User: The target is a GNAT family N-acetyltransferase from Clostridia: MNIRFAEIKDRELLISYDKHISKEEMRNIIQQSRIILVEDHNQFVGWLRYNLFWDHTPFINMLYILEEYRGKGFGRQVVEFWENEMRPQEASV

The starting nanobody, numbered sequentially, is: QVQLVESGGGLVQAGGSLRLSCAASGFTDFIPLMAWYRQAPGKEREWVAAIITVSDRTKYADSVKGRFTISRDNAKNTVYLQMNSLKPEDTAVYYCYVLNYGPYWGQGTQVTVSA

In silico complex, binder last:
């Protein structure tokens, strides 16, 4: 299993699954590191997309796992990855 | 069958409190996020609060910070919104929201705050 931020090379794949986002907007979202991909044995499993309310409050907009990969813990693991990535932005003492 | 059942709405005087509940049932997999939205007449639906289920970390819209508290029952897939120090501008239909491979919405519960 591999969990990573999406890159420009992933744009066509993501557009094929998320039909509500234009090609131009998908490029912008990827460049802003707003999409996290889940892969398993080099196969696409799903993605998480988030935004920042008021430029500082991370909020999950989408979590999608392909139906054949559901119930196997992928969704939980990508959310855990996302929370770990967001902790440096929520620095508290 | 996926179901979201809200309860706890009603009429309350300004300065009062209400506690909303939303019971989520029929979900066969992990629910990463539960939230509350609201919609006042003639306005767009707006986000109010959210809770991330893996950590119970909470997030709030600025307009409700310090007055509202979102929480959940880990065992029951139930989310709560404790609303204190209510103001007339809090009057709206409050919607339960669950993220589970896409959005799910409740039917809404009316909250009316009189001056």
């Amino acid at each position: 299993m591999n969990i990573r931020f999406a890159e420009i090379k992933d744009r066509e794949l993501l557009i094929s699954y998320d039909k509500h986002i234009s090609k131009e907007e998908m490029r912008n979202i990827i460049q802003q590191s707003r999409i996290i991909l889940v892969e398993d044995h080099n196969q696409f499993v799903g993605w998480l997309r988030y935004n920042l309310f008021w430029d500082h409050t991370p909020f999950i907009n989408m979590l999608y796992i392909l139906e054949e990969y559901r119930g196997k813990g992928f969704g939980r693991q990508v959310v855990e990855f996302w929370e770990n990535e967001m902790r440096p932005q929520e620095a508290s003492v | 069958q996926v179901q979201l059942v809200e309860s706890g709405g009603g009429l309350v005087q300004a300065g009062g409190s209400l506690r909303l509940s939303c019971a989520a049932s029929g979900f066969t997999d992990f629910i990463p996020l539960m939230a509350w939205y609201r919609q006042a007449p003639g306005k767009e639906r707006e986000w109010v609060a959210a809770i991330i289920t893996v950590s119970d970390r909470t997030k709030y819209a600025d307009s409700v910070k310090g007055r509202f508290t979102i929480s959940r029952d880990n065992a029951k897939n139930t989310v709560y919104l404790q609303m204190n120090s209510l103001k007339p501008e809090d009057t709206a239909v409050y919607y339960c929201y669950v993220l589970n491979y896409g959005p799910y919405w409740g039917q809404g519960t009316q909250v009316t705050v009189s001056a």

Expert: All structures and binding outcomes here are computational predictions, and none comes from an assay.

User: In the binder, CDR1's Pro32 touches target Leu63, and CDR3's Tyr101 lies against target Tyr64, Ile65 and Arg70. Can Pro32→Trp with Tyr101→Phe be regarded as beneficial?

Expert: No, the prediction is detrimental, so the starting design remains the template. No reliable pose emerges. Tryptophan's bulk or the missing hydroxyl could be responsible.

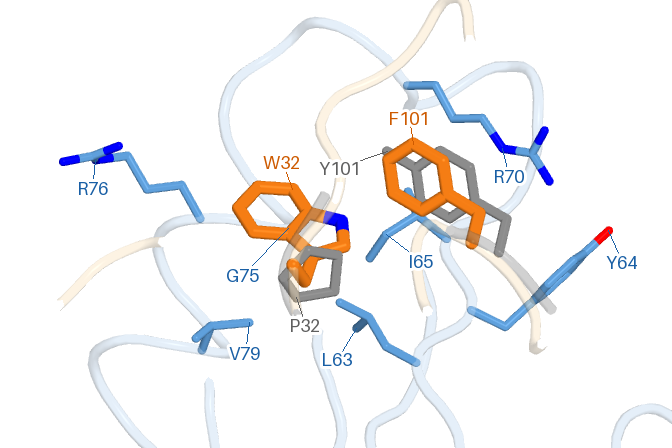
Pro32→Trp and Tyr101→Phe near target Leu63, Tyr64 and Arg70, with old side chains gray, new ones orange and target residues blue. The close-ups each come from a single predicted structure, whose polar contacts are dashed; the text counts only contacts that most of the models share.

User: In CDR2, Val54 rests on target Arg76, Val79 and Glu80, while Ser55 hydrogen-bonds to target Glu83. Would Val54→Thr with Ser55→Asp make a stronger or weaker candidate?

Expert: Weaker, the predictions suggest. The binder's placement becomes uncertain, perhaps because aspartate repels that glutamate.

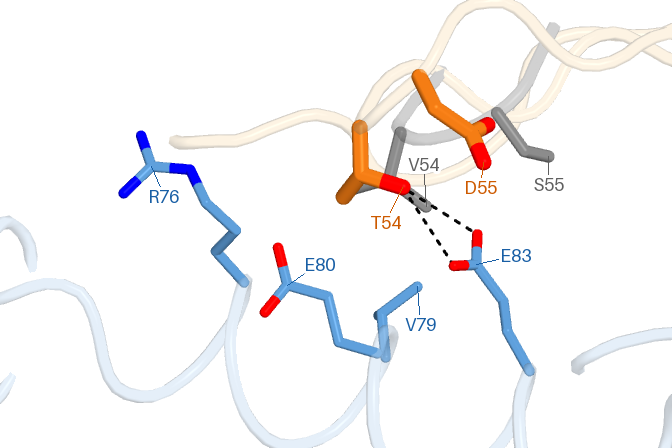
Val54→Thr and Ser55→Asp beside target Val79, Glu80 and Glu83.

User: CDR1's Phe30 nestles against target Leu63, Gly75, Arg76 and Val79. CDR2's Arg57 forms salt bridges with target Glu83 and Glu90 but also touches target Arg87. Suppose Phe30→Trp and Arg57→Gln were present: would binding be poorer?

Expert: Yes, it is predicted to be, with no dependable pose. Tryptophan may fit badly, and neutral glutamine cannot keep the salt bridges.

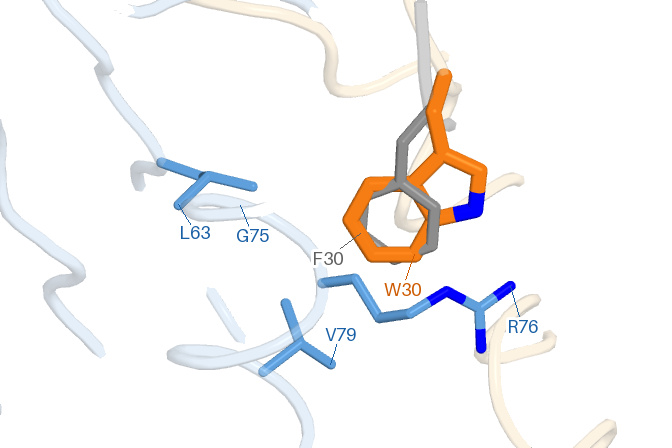
Phe30→Trp among target Leu63, Gly75, Arg76 and Val79.

User: CDR1's Asp29 hydrogen-bonds to the backbone of target Gly71. Is binding better or worse after Asp29→Gln, with Tyr101→Leu removing the ring beside target Tyr64?

Expert: Worse, as modelled. The complex is too uncertain to show which mutation matters.

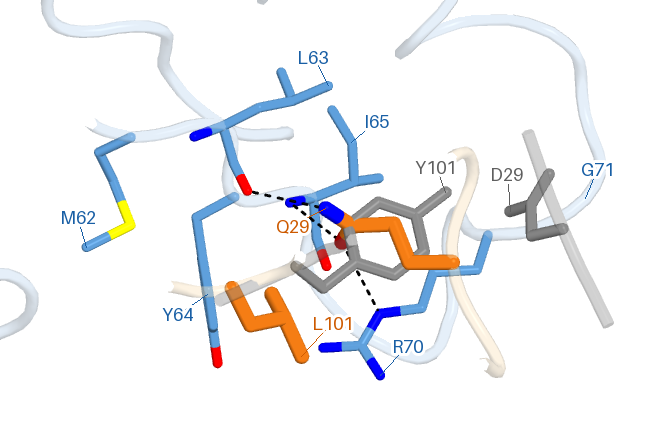
Asp29→Gln and Tyr101→Leu near target Tyr64, Arg70 and Gly71.

User: CDR1's Leu33 touches target Phe59. What does Leu33→Ile do to binding, together with Tyr101→Arg at the contact with target Arg70?

Expert: The pair weakens predicted binding and leaves the pose unresolved. Placing one arginine beside another may cause repulsion.

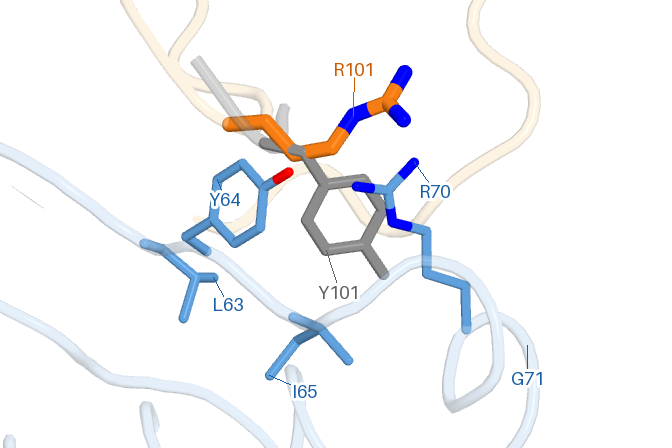
Tyr101→Arg near target Tyr64, Ile65 and Arg70.

User: Can Phe30→Met with Tyr101→Ser be considered helpful? They replace the rings against target Val79 and Ile65, respectively.

Expert: No, they are computed to be harmful, and no convincing complex forms. Losing two broad aromatic surfaces plausibly costs packing.

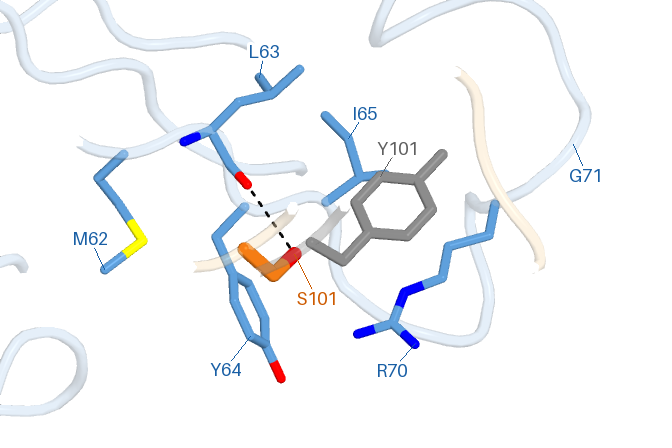
Tyr101→Ser near target Tyr64, Ile65 and Arg70.

User: Pro32 sits on target Leu63, and CDR3's Tyr97 only grazes target Asn61. Would Pro32→Glu with Tyr97→Trp give a stronger or weaker candidate?

Expert: A weaker one is expected, without a trustworthy pose. A charge beside leucine may be costly, as may the larger ring.

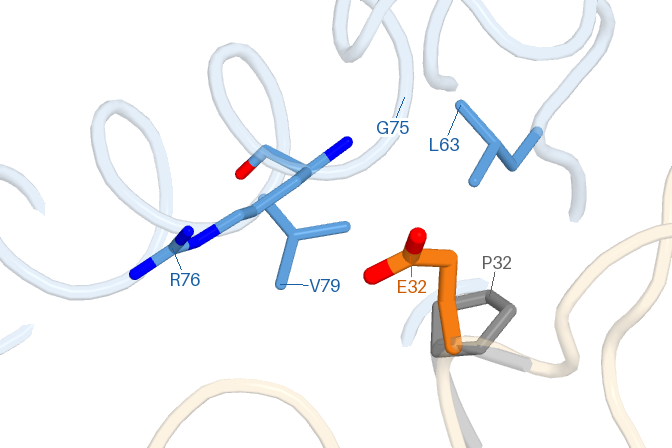
Pro32→Glu near target Leu63 and Val79.

User: CDR2's Ile52 leans on target Trp82 and Glu83. Suppose Ile52→Arg were present, with Pro32→Met beside target Leu63. Would binding suffer?

Expert: Yes, in the prediction, which finds no settled pose. Both side chains lengthen and might crowd the interface.

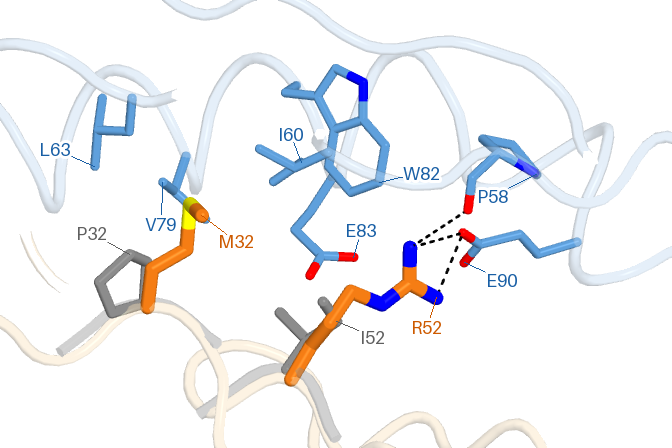
Pro32→Met and Ile52→Arg near target Leu63, Trp82 and Glu83.

User: CDR2's Ala50 touches target Phe59, and CDR3's Leu99 touches target Ile60 and Met62. Is binding better or worse after Ala50→Arg and Leu99→Met?

Expert: Better, by prediction, and this becomes the template. Arg50 keeps the contact with target Phe59 and hydrogen-bonds to the backbone of target Pro58. Met99 lies against target Asn61 and Met62. Arginine's reach and methionine's flexibility may both suit this strand, though their contributions cannot be separated.

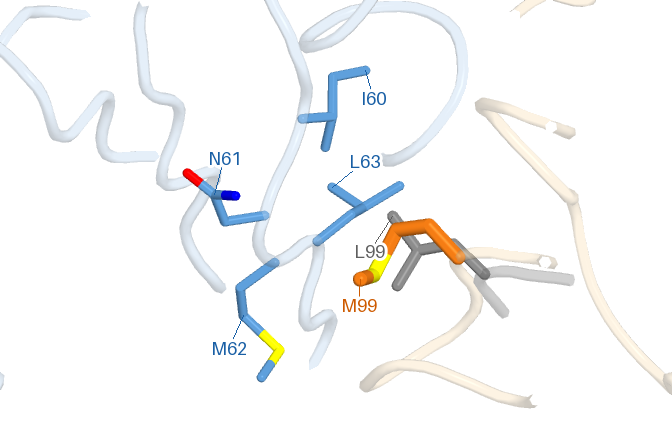
Leu99→Met along target Ile60, Asn61 and Met62.

User: Leu33 now contacts target Phe59 and Ile60, and Tyr97 also meets that phenylalanine. What do Leu33→Arg and Tyr97→Arg do?

Expert: They greatly weaken predicted binding, and no credible pose remains. Two more positive charges near Arg50 probably suit this hydrophobic patch poorly.

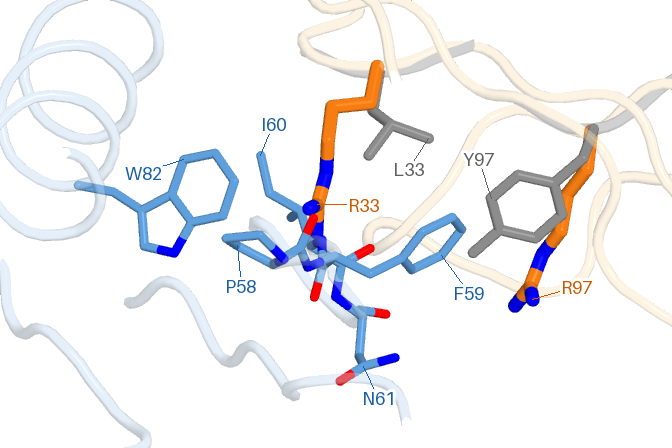
Leu33→Arg and Tyr97→Arg laid onto the template's pose, near target Phe59 and Ile60.

User: Can Phe30→Tyr alone be regarded as beneficial, at the site lined by target Leu63, Gly75, Arg76 and Val79?

Expert: No, it is predicted to be detrimental. Tyrosine keeps those neighbours, but the binder's Val54 loses target Val79. The added hydroxyl may be awkward to accommodate, nudging the binder out of place.

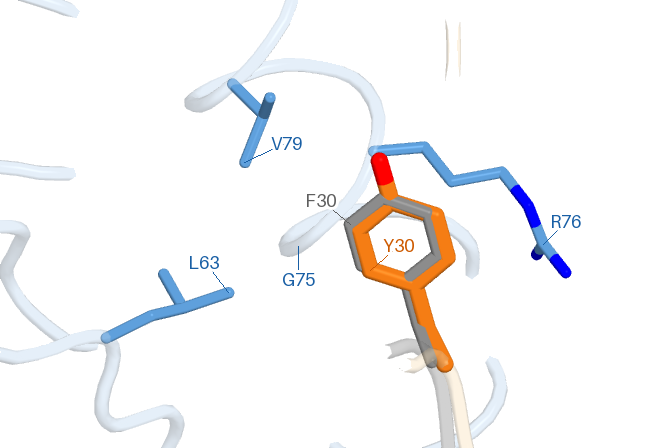
Phe30→Tyr among target Leu63, Gly75, Arg76 and Val79.

User: Leu33 covers target Phe59 and Ile60, and Val54 meets target Arg76, Val79 and Glu80. Would Leu33→Phe with Val54→Ile be a stronger or weaker candidate?

Expert: Weaker, according to the modelling. Both keep their partners, and new contacts appear, including a backbone hydrogen bond from binder Gly102 to target Leu63. However, Phe30 loses target Leu63 and Val79, suggesting that the extra bulk displaces it.

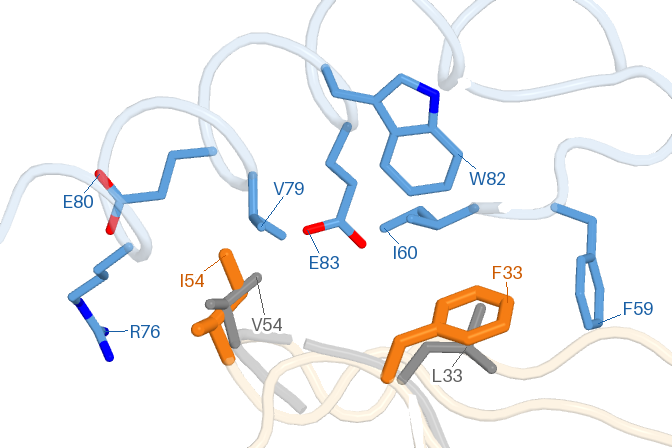
Leu33→Phe and Val54→Ile near target Phe59, Ile60 and Val79.

User: Suppose Leu33→Gln alone were present at that contact with target Phe59 and Ile60. Would the binder be poorer?

Expert: No, it is predicted to be far better, and it becomes the template. Gln33 retains both contacts and adds a hydrogen bond to the backbone of target Ile60. Glutamine seems long enough to pack while its amide satisfies an exposed backbone group, which leucine cannot do.

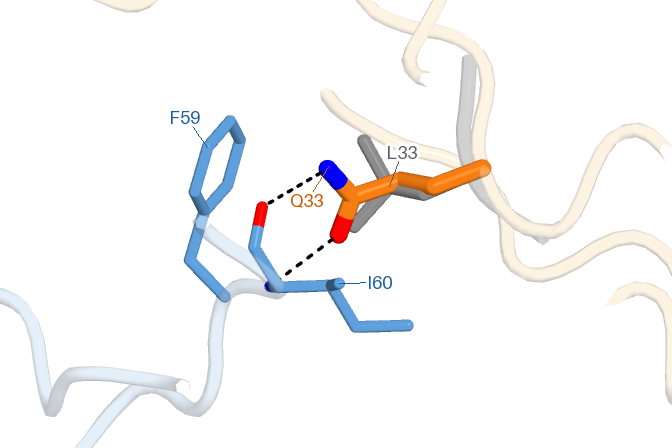
Leu33→Gln against target Phe59 and Ile60.

User: Arg50 bonds to target Pro58 and touches target Phe59, while Arg57 sits near the like charge of target Arg87. Is binding better or worse after Arg50→Pro and Arg57→Gln?

Expert: Much worse, the computation suggests, with no clear pose. Proline cannot supply that hydrogen bond and may distort the binder's strand, outweighing any relief of repulsion.

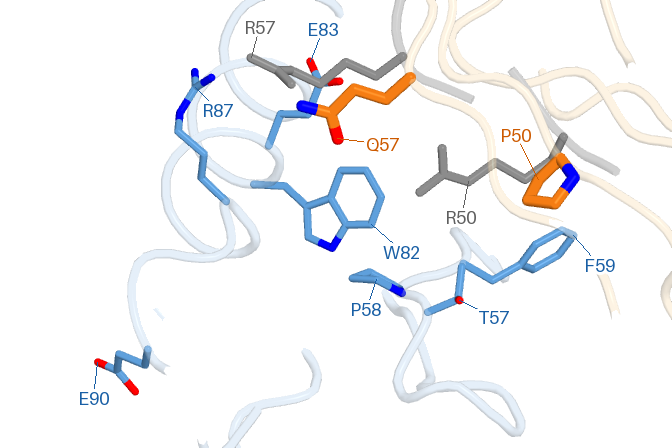
Arg50→Pro and Arg57→Gln near target Pro58, Phe59 and Arg87.

User: Pro32 contacts target Leu63, while CDR3's Asn100 has no consistent partner. What do Pro32→Ala and Asn100→Ala do?

Expert: They strengthen predicted binding and enter the template. Both alanines brush target Leu63, and Ala32 also grazes target Ile60 and Val79. The binder's Asp29 trades its bond to target Gly71 for a salt bridge with target Arg70. Tyr101 gains packing on target Leu63 and Gly75 but loses a backbone bond to that leucine, and binder Lys59 loses target Glu90. Small side chains may let the loops resettle, though neither mutation earns the credit alone.

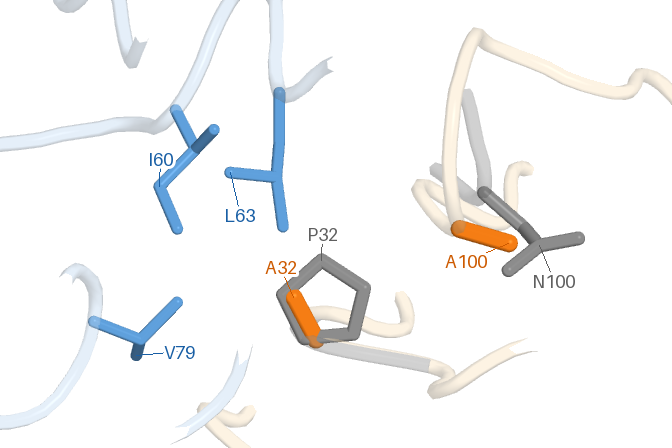
Pro32→Ala and Asn100→Ala near target Ile60, Leu63 and Val79.

User: Gln33 holds the backbone of target Ile60, and Val54 rests on the helix around target Val79. Can Gln33→Thr with Val54→Ile be counted as beneficial?

Expert: No, the predicted effect is detrimental. Ile54 keeps its neighbours, but Thr33 only skims target Ile60, apparently too short for the hydrogen bond. The binder's Ala35 and Trp47 also lose target Phe59.

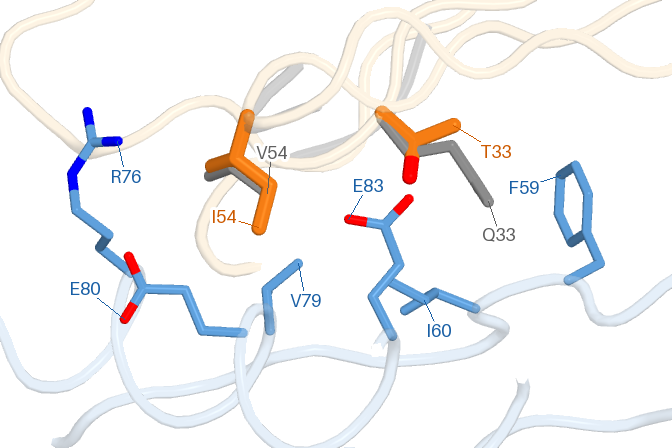
Gln33→Thr and Val54→Ile near target Phe59, Ile60 and Val79.

User: Phe30 lies between target Leu63 and the helix, and CDR2's Lys59 touches target Thr57. Would Phe30→Trp with Lys59→Tyr be a stronger or weaker candidate?

Expert: Far weaker, as predicted. Tyr59 adds contact with target Pro58, but Trp30 loses target Leu63, and the binder's Ala35 and Trp47 lose target Phe59. The larger rings may keep the surfaces from closing together.

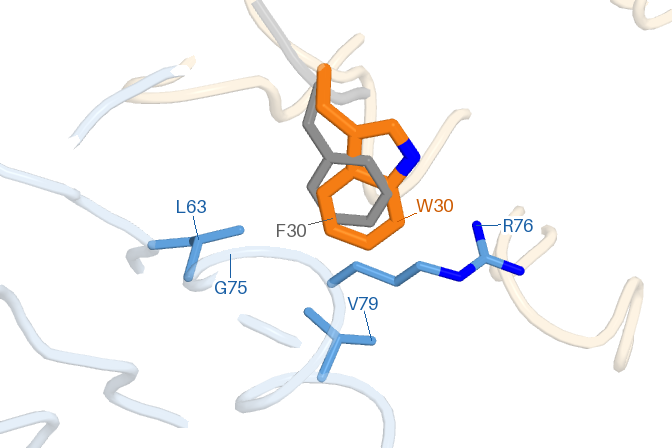
Phe30→Trp among target Leu63, Gly75, Arg76 and Val79.

User: Asp29 pairs with target Arg70, and Arg50 engages target Pro58 and Phe59. Suppose Asp29→Trp and Arg50→Val were present. Would binding be poorer?

Expert: Yes, it is expected to be. Trp29 finds no lasting partner, and Val50 touches only target Phe59. Losing both the salt bridge and the hydrogen bond is the likely cause.

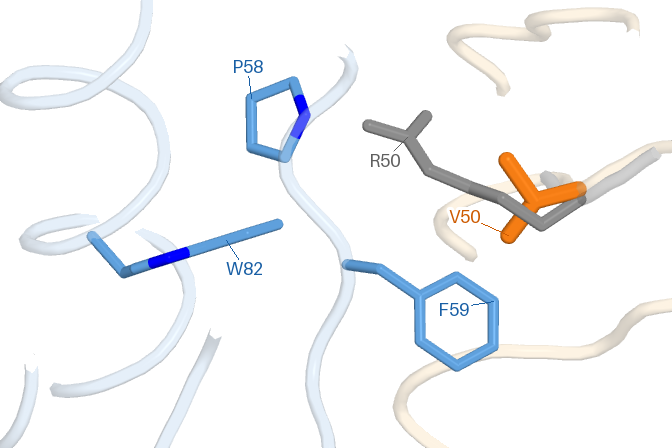
Arg50→Val near target Pro58, Phe59 and Trp82.

User: Which design comes out best?

Expert: The template carrying Pro32→Ala, Leu33→Gln, Ala50→Arg, Leu99→Met and Asn100→Ala. It is predicted to bind far better than the start, with a confidently modelled interface.

Its sequence is: QVQLVESGGGLVQAGGSLRLSCAASGFTDFIAQMAWYRQAPGKEREWVARIITVSDRTKYADSVKGRFTISRDNAKNTVYLQMNSLKPEDTAVYYCYVMAYGPYWGQGTQVTVSA

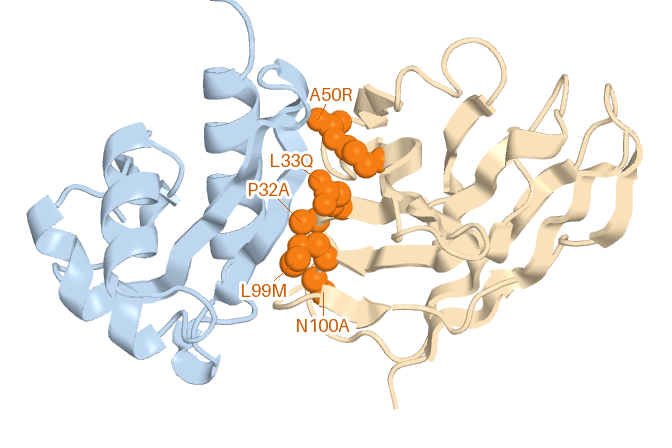
The final complex, with the target pale blue, the binder pale orange and the mutated side chains as orange spheres.

User: What does this target want from a binder?

Expert: The predictions favor packing along the target's strand from Pro58 to Ile65, combined with hydrogen bonds to its backbone. The binder's Gln33 has the clearest support, since it helps in a step of its own. Arg50 and Gly102 supply further backbone bonds, Trp47 and Tyr97 cover target Phe59, and flexible Met99 follows the strand.

Between that strand and the target's helix, the predictions favor phenylalanine at binder position 30, with small residues at 32 and 100. Tyr101 provides a broad ring, and acidic Asp29 complements target Arg70. Along the helix, the binder keeps compact, hydrophobic Ile52 and Val54, with Ser55 bonding to target Glu83.

They disfavor larger rings at binder position 30, bulk at 32 or 54, paired arginines at 33 and 97, and side chains at 33 or 50 that cannot bond to the target's backbone. Most of these cautions rest on paired mutations, so they are less certain for any single position.